Mutating a nanobody against nicotinamide-nucleotide amidohydrolase PncC

The starting design was a nanobody (VHH) whose CDR3 lay alongside a strand of the target, nicotinamide-nucleotide amidohydrolase PncC. All structures and outcomes here were predicted by a structural model and, while plausible, have not been checked by experiment.

Target sequence: MAKQTPPSVGKQIIDLLSQTNKTIVTAESCTGGMIAAALTDIPGASAALYGGYVTYANAAKSKMIHVQSRLIRDYGAVSNQVARAMADGARNTARADFAVAATGIAGPDGGSDKKPVGLVYVAVSSDLATVVIEHRFGDIGRDAIRKATVEAALDLVLQVLTSDPPQ

Starting nanobody: EVQLVESGGGLVQAGGSLRLSCAASGFEFDSDDTGWYRQAPGKQRVVVASIPEDGKPKYANSVKGRFTISRDNAKNTVYLQMNSLKPEDTAVYYCAREEEIKKIWLFSWGQGTQVTVSS

Co-folded model of the target and the binder:
């Protein structure tokens, strides 16, 4: 593995968290654990990654990380409201400094006119805020949607870590 | 850079009253949803009251009739008047703001103020 280029987003995340003695947890639905796996690919990840929740079923979102069932009923599992609740719930349950969550429709089924295949929400929860971003990747295939979601989730984590205003 | 600062917490006997304040800096309260959340020890943070910019305040069932949320946009401040307090209201109370810009939602928290209701 040649490492002549700038460090990957995953390595930048692990380095920043390790240097600040902070932890992160994942809460994953459509990605099935791939966000946590991308982080564990980085040597030294155990200093920063607490662990992850794979909340694939709706009931698991409630049972494992305390997403209120009314949010899932009212807005659907693929929504900004549930993405926020997944991130907040995981951060609180794990007592981590950050959490990253992803929920979406990877396909090939499960889409509708209003919520098409490729619709994904990623969220990052921190002490001061939770940010959620909607992505519409299109019907580019289940594998491609899941991989794009991992990239978007890690990019959002890095953006949150580097936009810290302690200046 | 959004800062929300809660104040007005403290120790109060059951049946008493407290008024919480949330002052914002680095932004204005505007068209966004704003509210109060609370977190009891070992539990998740849950909504207590919310006040949309142009809408009617909403309350959790456990506090209806006892708590009143209000907003003073000129002072950039949101208030929670808490009456008839019960030991079950003991929690850290957080001011919260939700801002939506296009397809990005930012949900911001203050550091919280402790409310302890003794029996």
């Amino acid at each position: 593995m040649a490492k002549q280029t700038p460090p990957s987003v995953g390595k930048q995340i692990i380095d920043l968290l390790s240097q600040t003695n902070k932890t992160i947890v994942t809460a994953e639905s459509c990605t099935g654990g791939m966000i946590a796996a991308a982080l564990t690919d980085i040597p030294g990840a155990s200093a920063a990654l607490y662990g992850g929740y794979v909340t694939y079923a709706n009931a698991a979102k409630s049972k494992m990380i305390h997403v209120q069932s009314r949010l899932i009923r009212d807005y659907g599992a693929v929504s900004n409201q549930v993405a926020r609740a997944m991130a907040d719930g995981a951060r609180n349950t794990a007592r981590a400094d950050f959490a990253v969550a992803a929920t979406g429709i990877a396909g090939p089924d499960g889409g509708s006119d209003k919520k098409p295949v490729g619709l994904v929400y990623v969220a990052v929860s921190s002490d001061l805020a939770t940010v959620v971003i909607e992505h519409r990747f299109g019907d580019i295939g289940r594998d491609a949607i899941r991989k794009a979601t991992v990239e978007a989730a890690l990019d959002l984590v890095l953006q949150v870590l580097t936009s810290d205003p302690p200046q | 850079e959004v800062q929300l600062v809660e104040s007005g917490g403290g120790l109060v006997q059951a049946g008493g009253s407290l008024r919480l304040s949330c002052a914002a800096s680095g932004f204005e309260f505007d068209s966004d949803d704003t509210g109060w959340y609370r977190q009891a020890p070992g539990k998740q943070r849950v909504v207590v009251a919310s006040i949309p910019e142009d809408g009617k305040p909403k309350y959790a069932n456990s506090v209806k009739g006892r708590f009143t949320i209000s907003r003073d946009n000129a002072k950039n401040t949101v208030y929670l008047q808490m009456n008839s307090l019960k030991p079950e209201d003991t929690a850290v109370y957080y001011c919260a703001r939700e801002e939506e810009i296009k397809k990005i939602w930012l949900f911001s928290w203050g550091q919280g103020t402790q409310v302890t209701v003794s029996s």

Numbering runs sequentially along each chain, without an antibody scheme. Binder residues Lys103, Trp105, Phe107 and Trp109 made backbone hydrogen bonds with target Glu134, Val132, Thr130 and Leu128 respectively, much as neighboring strands do in a sheet. Trp105 also nestled among target Asn80, Tyr121, Val132 and Glu134, Phe107 rested against target Arg84 and Thr130, and Ile104 met target Ile133. In the binder's framework, Gln44 touched target His66 and hydrogen-bonded to Asn92 and Thr93, while Arg45 sat near another positive charge, target Arg91.

All mutations were in the binder. Each step was made on the current lead, initially this design, and compared with it.

Step 1. The CDR3 mutations p.Ile104Phe, p.Trp105Leu and p.Phe107Ile were computed to be strongly unfavorable. The model could no longer place the binder reliably, so there were no new contacts to inspect. Smaller aliphatic side chains had replaced the rings lying against target Tyr121 and Arg84, while a bulkier one had been introduced beside target Ile133. Lost surface coverage or crowding could have been responsible.

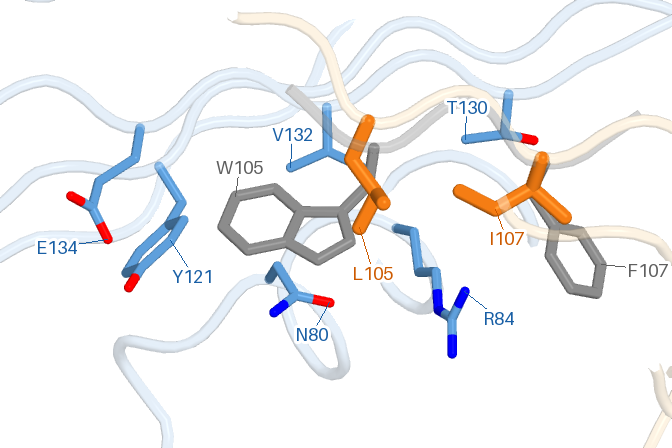
The mutations p.Trp105Leu and p.Phe107Ile near target Asn80, Arg84, Tyr121 and Val132, with old side chains in gray, new ones in orange and target residues in blue. Dashes in these pictures mark polar contacts in a single prediction; a bond that most other predictions lack is treated as absent in the text.

Step 2. With p.Phe29Trp, p.Ser31Val, p.Ile101Lys and p.Lys103Arg, predicted affinity was higher, and this variant became the current lead. Only position 103 was in consistent contact with the target. Arginine kept lysine's backbone pairing and packing with target Glu134 and added a hydrogen bond to that residue's backbone, plausibly because its guanidinium group offers more donors and a longer reach. Elsewhere, binder Ile104 gained contact with target Pro166, and binder Gln44 lost its hold on His66, Asn92 and Thr93. Arg103 was a reasonable candidate for the gain, but its effect was not isolated.

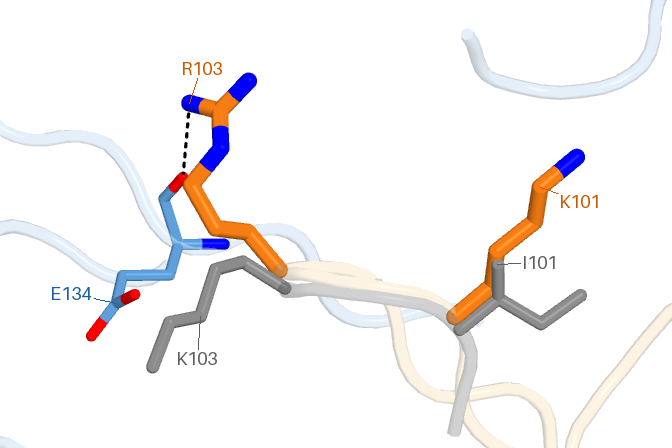
The mutations p.Lys103Arg and p.Ile101Lys, shown with target Glu134.

Step 3. The modelled interface deteriorated sharply with p.Glu28Asn, p.Asp32Leu, p.Lys101Arg and p.Phe107His. No dependable binding arrangement emerged. Of the replaced residues, only Phe107 had engaged the target, leaning on Arg84 and pairing with the Thr130 backbone. That cast suspicion on the smaller, more polar histidine, although the other mutations could have altered loop shape.

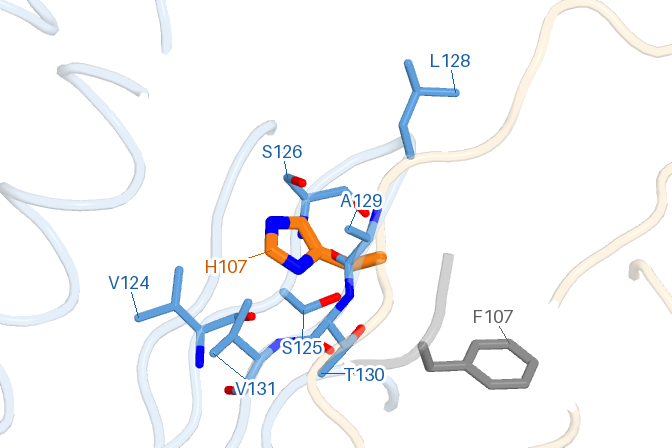
The mutation p.Phe107His, superimposed on the earlier design's pose, with target Leu128, Ala129, Thr130 and Val131.

Step 4. Combining p.Asp30Leu, p.Glu100Thr and p.Lys102Asp left predicted affinity about the same, and the current lead was kept. None of these positions had a lasting contact with the target before or after, which probably explains why such different charges were tolerated. Binder Arg103 gained a salt bridge to target Glu134, without an evident net benefit.

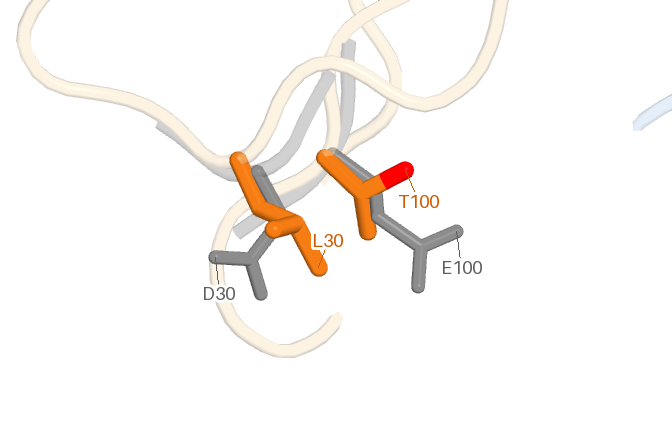
The mutations p.Asp30Leu and p.Glu100Thr, with no target residue near enough to draw.

Step 5. A variant carrying p.Ile104Leu, p.Leu106Gly and p.Phe107Tyr was much less likely to bind, by the model. Its position on the target became uncertain. In the lead, Ile104 had lain against target Ile133, Pro166 and Gln167, Leu106 had grazed Ala129, Thr130 and Val131, and Phe107 had covered Arg84. Glycine makes a backbone more flexible, and leucine lacks isoleucine's strand-favoring beta branch, so the paired segment may have loosened. The tyrosine's own effect could not be separated from these changes.

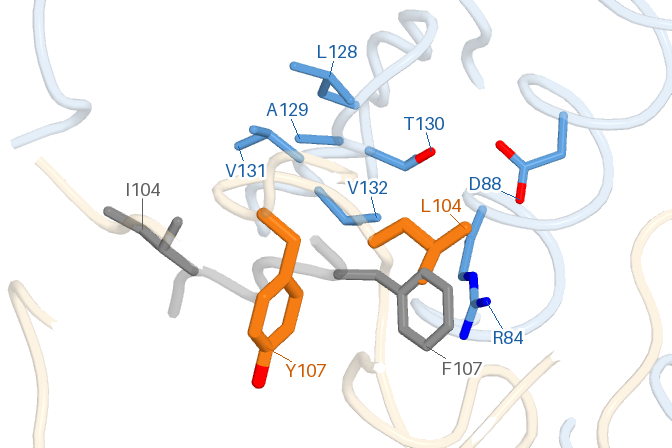
The mutations p.Ile104Leu and p.Phe107Tyr, overlaid on the earlier pose, with target Arg84, Thr130, Val131 and Val132.

Step 6. For p.Arg103Asn, p.Leu106Ile and p.Phe107Asn, the predicted effect was strongly negative. The model found no convincing complex. Asparagine is short and polar, so it would be expected to offer neither arginine's reach along target Glu134 nor phenylalanine's broad face against target Arg84. The swap at 106 was chemically milder, though not necessarily harmless.

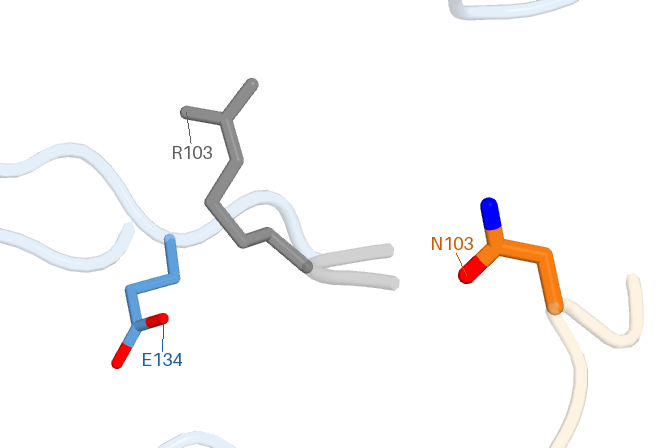
The mutation p.Arg103Asn, placed on the earlier pose, with target Glu134.

Step 7. Predicted affinity was far lower after p.Asp30Leu, p.Lys58Asp and p.Phe107His. His107 kept the contact with target Arg84 and the backbone bond to Thr130, and even added a hydrogen bond to Arg84. Binder Arg103 formed a salt bridge with target Glu134, Ile104 lost target Pro166, and positions 30 and 58 stayed out of the interface. These contacts did not explain so large a drop. Histidine at 107 had also featured in step 3, but an indirect effect of the charge reversal at 58 remained possible.

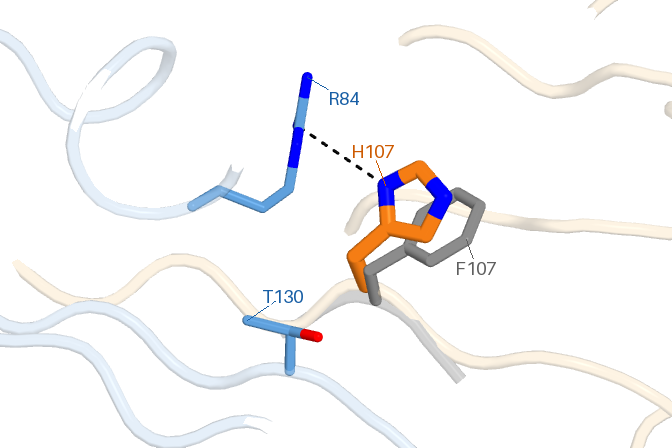
The mutation p.Phe107His beside target Arg84 and Thr130.

Step 8. Together, p.Glu28Asn, p.Asp32Leu, p.Glu53Lys and p.Phe107Gln were computed to be roughly neutral and were not carried forward. Gln107 still lay against target Arg84 and paired with Thr130, so an aromatic ring was not essential in this setting. Perhaps glutamine was long enough to supply similar packing. The other mutated positions remained off the target. Binder Glu1 picked up target Asp164, Arg103 formed the Glu134 salt bridge, and Ile104 lost Pro166. Tolerance of the mutations at 28 and 32 made them less likely culprits in step 3.

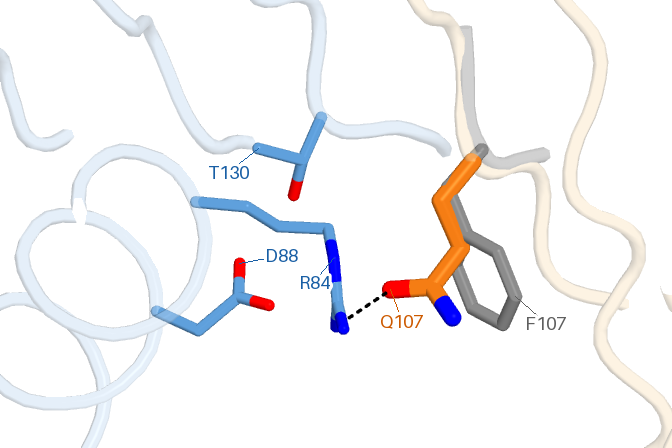
The mutation p.Phe107Gln with target Arg84, Asp88 and Thr130.

Step 9. Introducing p.Arg103Gln, p.Trp105Arg, p.Leu106Val and p.Phe107Ile made the modelled interface deteriorate severely. The binder had no trustworthy placement. Trp105 had spread its flat indole among target Asn80, Tyr121, Val132 and Glu134. Arginine might in principle pair with that glutamate, but it would probably replace little of the ring's packing. The simultaneous changes facing target Glu134 and Arg84 could also have contributed.

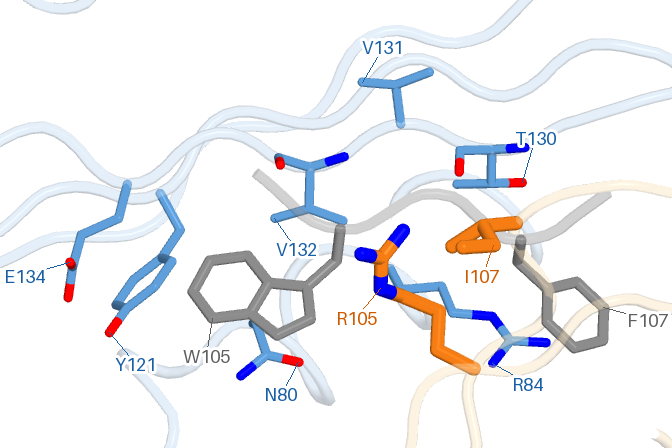
The mutations p.Trp105Arg and p.Phe107Ile, superimposed on the earlier pose, with target Asn80, Arg84, Tyr121, Val132 and Glu134.

Step 10. The set p.Glu98Asp, p.Arg103Asn and p.Trp105Phe had a large negative predicted effect. No reliable new contacts could be read. Each mutation shortened a side chain facing the target: Glu98 had just reached Arg84, Arg103 had run along Glu134, and Trp105 had extended to Asn80 and Tyr121. Keeping an aromatic ring at 105 was not enough in this combination, possibly because phenylalanine covers less surface.

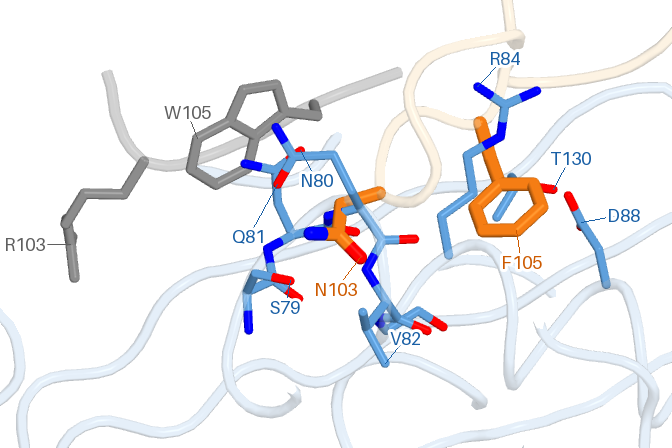
The mutations p.Trp105Phe and p.Arg103Asn, overlaid on the earlier pose, with target Asn80, Gln81, Arg84 and Thr130.

Step 11. With p.Ile104Leu, p.Phe107Leu and p.Ser108Phe, the model rated the nanobody much less likely to bind. The binder shifted on the target. Leu104 kept target Ile133 and Pro166 but lost Gln167, Leu107 retained Arg84 and the Thr130 backbone bond, and Phe108 pressed against Ala129, which serine had only brushed. Binder Leu106 gained target Val131, and Gln44 returned to target His66 and Thr93. The added contacts gave no obvious reason for the loss, though the shifted arrangement may have fitted less well overall.

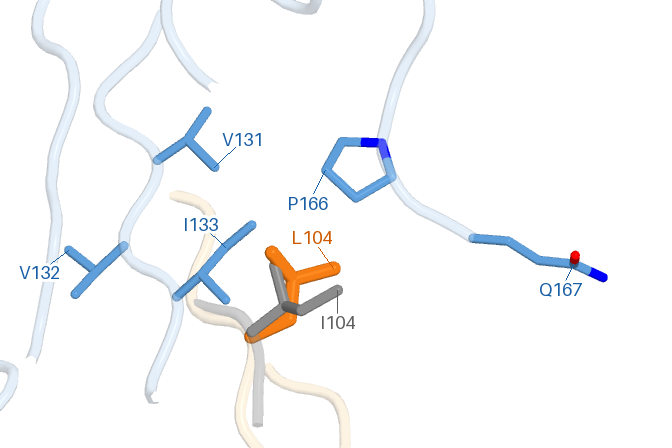
The mutation p.Ile104Leu near target Ile133, Pro166 and Gln167.

Step 12. The mutations p.Ile104Val, p.Leu106Val, p.Phe107Ser and p.Ser108Asp were computed to be highly unfavorable. The model did not settle on a binding mode. Valine generally suits strands, but the side chains at 104, 106 and 107 all became smaller, presumably leaving less to meet target Ile133, Val131 and Arg84. Asp108 also put a charge where serine had skimmed the nonpolar target residues Leu128 and Ala129.

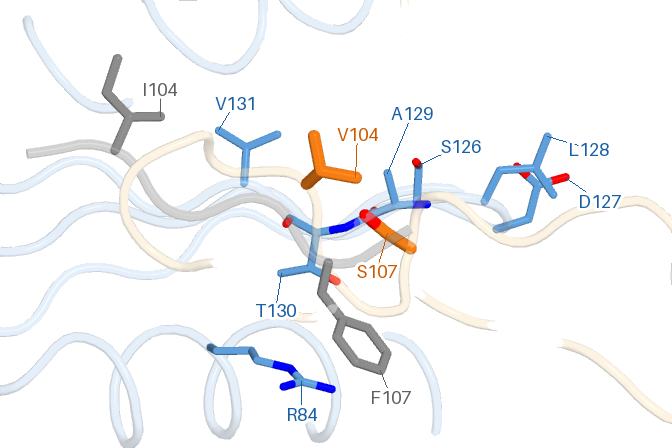
The mutations p.Phe107Ser and p.Ile104Val, placed on the earlier pose, with target Arg84, Leu128, Thr130 and Val131.

Step 13. After p.Pro52Asp, p.Pro57Leu, p.Glu99Ala and p.Phe107Glu, predicted affinity was much lower. A glutamate near target Arg84 might have offered a salt bridge in place of the ring's packing, but no credible complex was obtained. Stripping water from a carboxylate is costly, which may have mattered. The other positions had made no regular target contact, although removing both prolines could have reshaped CDR2.

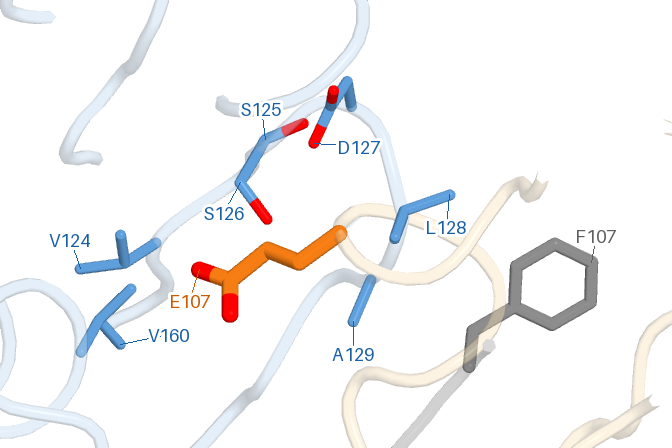
The mutation p.Phe107Glu, superimposed on the earlier pose, with target Val124, Asp127, Leu128 and Val160.

Step 14. The combination of p.Arg103His, p.Leu106Pro and p.Ser108Asp caused a steep deterioration of the modelled interface. The binder's placement was unresolved. Leu106 had made only light contact, but it lay between the residues paired with target Val132 and Thr130, and proline there would be expected to distort the strand. Reduced reach toward target Glu134 and a charge beside target Leu128 were other possible costs.

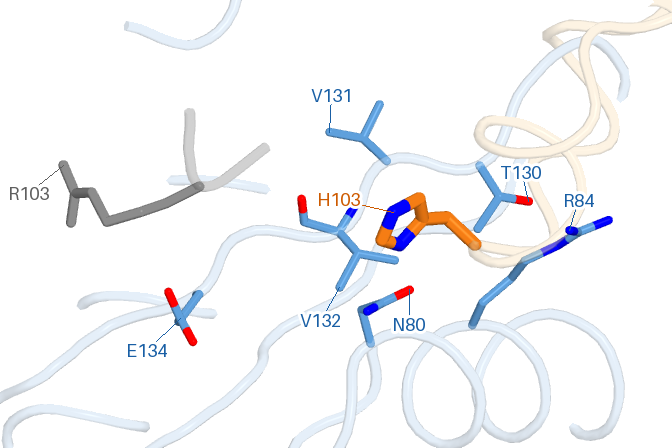
The mutation p.Arg103His, overlaid on the earlier pose, with target Asn80, Arg84, Val132 and Glu134.

Step 15. For p.Thr34Asp, p.Lys102Asp and p.Phe107Tyr, the predicted effect was positive, and the variant became the current lead. Tyr107 preserved the contact with target Arg84 and the Thr130 backbone bond, added packing against Thr130 and Val132, and hydrogen-bonded to Asn80. A ring tipped with a hydroxyl seemed well suited to this partly polar patch. Binder Glu98 also gained a salt bridge to target Arg84. Neither new aspartate engaged the target, though either could have helped indirectly. The result suggested that the loss in step 5 owed more to the mutations at 104 and 106 than to tyrosine.

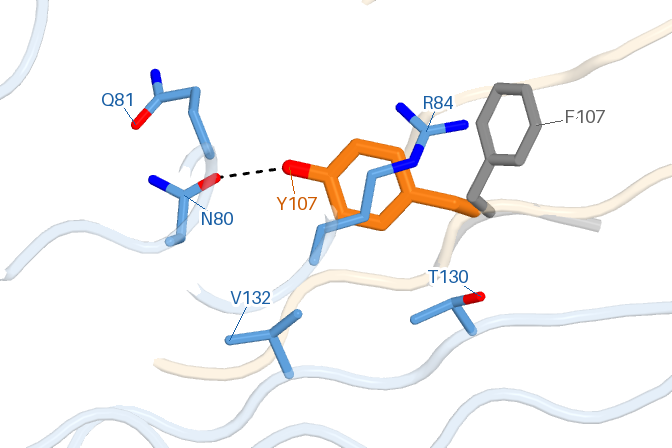
The mutation p.Phe107Tyr among target Asn80, Gln81, Arg84, Thr130 and Val132.

Step 16. Making p.Lys101Leu, p.Trp105Met, p.Leu106Val and p.Tyr107Ile left the design far less likely to bind, by the model. It could not be positioned with any certainty. As in step 1, the rings at 105 and 107 were removed together. Flexible methionine was probably a poor substitute for the indole against target Tyr121 and Val132, and isoleucine had no hydroxyl to offer target Asn80.

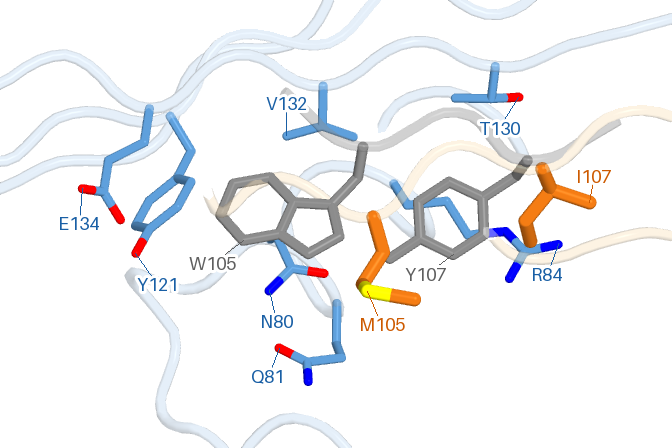
The mutations p.Trp105Met and p.Tyr107Ile, placed on the earlier pose, with target Asn80, Arg84, Tyr121 and Val132.

The best design overall came from step 15. It carried p.Phe29Trp, p.Ser31Val, p.Ile101Lys and p.Lys103Arg from step 2, plus p.Thr34Asp, p.Lys102Asp and p.Phe107Tyr. It was computed to be far more favorable than the start, with moderate confidence in its predicted interface.

Final nanobody: EVQLVESGGGLVQAGGSLRLSCAASGFEWDVDDDGWYRQAPGKQRVVVASIPEDGKPKYANSVKGRFTISRDNAKNTVYLQMNSLKPEDTAVYYCAREEEKDRIWLYSWGQGTQVTVSS

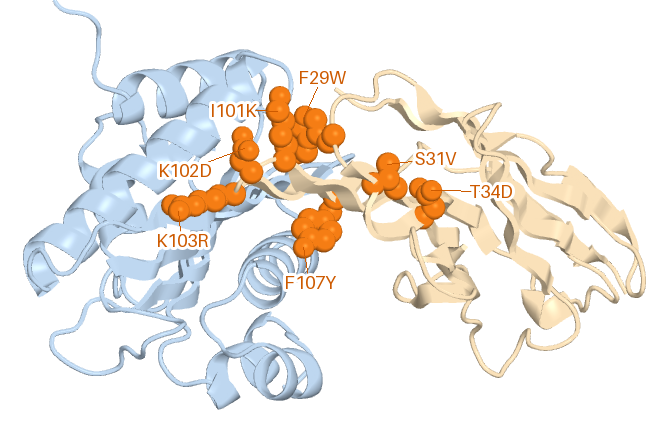
The final complex, with the target in pale blue, the binder in pale orange and side chains that differ from the start as orange spheres.

For this face of PncC, the predictions favored an extended binder strand whose backbone paired at 103, 105, 107 and 109 with target Glu134, Val132, Thr130 and Leu128. At 103 they favored a long, positive side chain: in the final design, arginine formed a salt bridge with target Glu134, although it also lay against the like-charged Arg136. They favored isoleucine at 104 against target Ile133, tryptophan at 105 against Tyr121 and Val132, and tyrosine at 107 to cover Arg84 and reach Asn80, with phenylalanine or glutamine also workable there. Binder Glu98 supplied a negative partner for target Arg84, and Trp109, which was never varied, rested on target Leu128.

The predictions argued against combinations that replaced Trp105 or Ile104, shortened 103, put glycine or proline at 106, or added charge or bulk at 108. Every variant with an aliphatic residue, histidine, asparagine, serine or glutamate at 107 also fared badly, as did those with milder swaps at 106. Because mutations always came in groups, these preferences remained inferences. Extra contacts alone did not guarantee higher predicted affinity, and the gains came in designs that kept both the paired strand and its large side chains.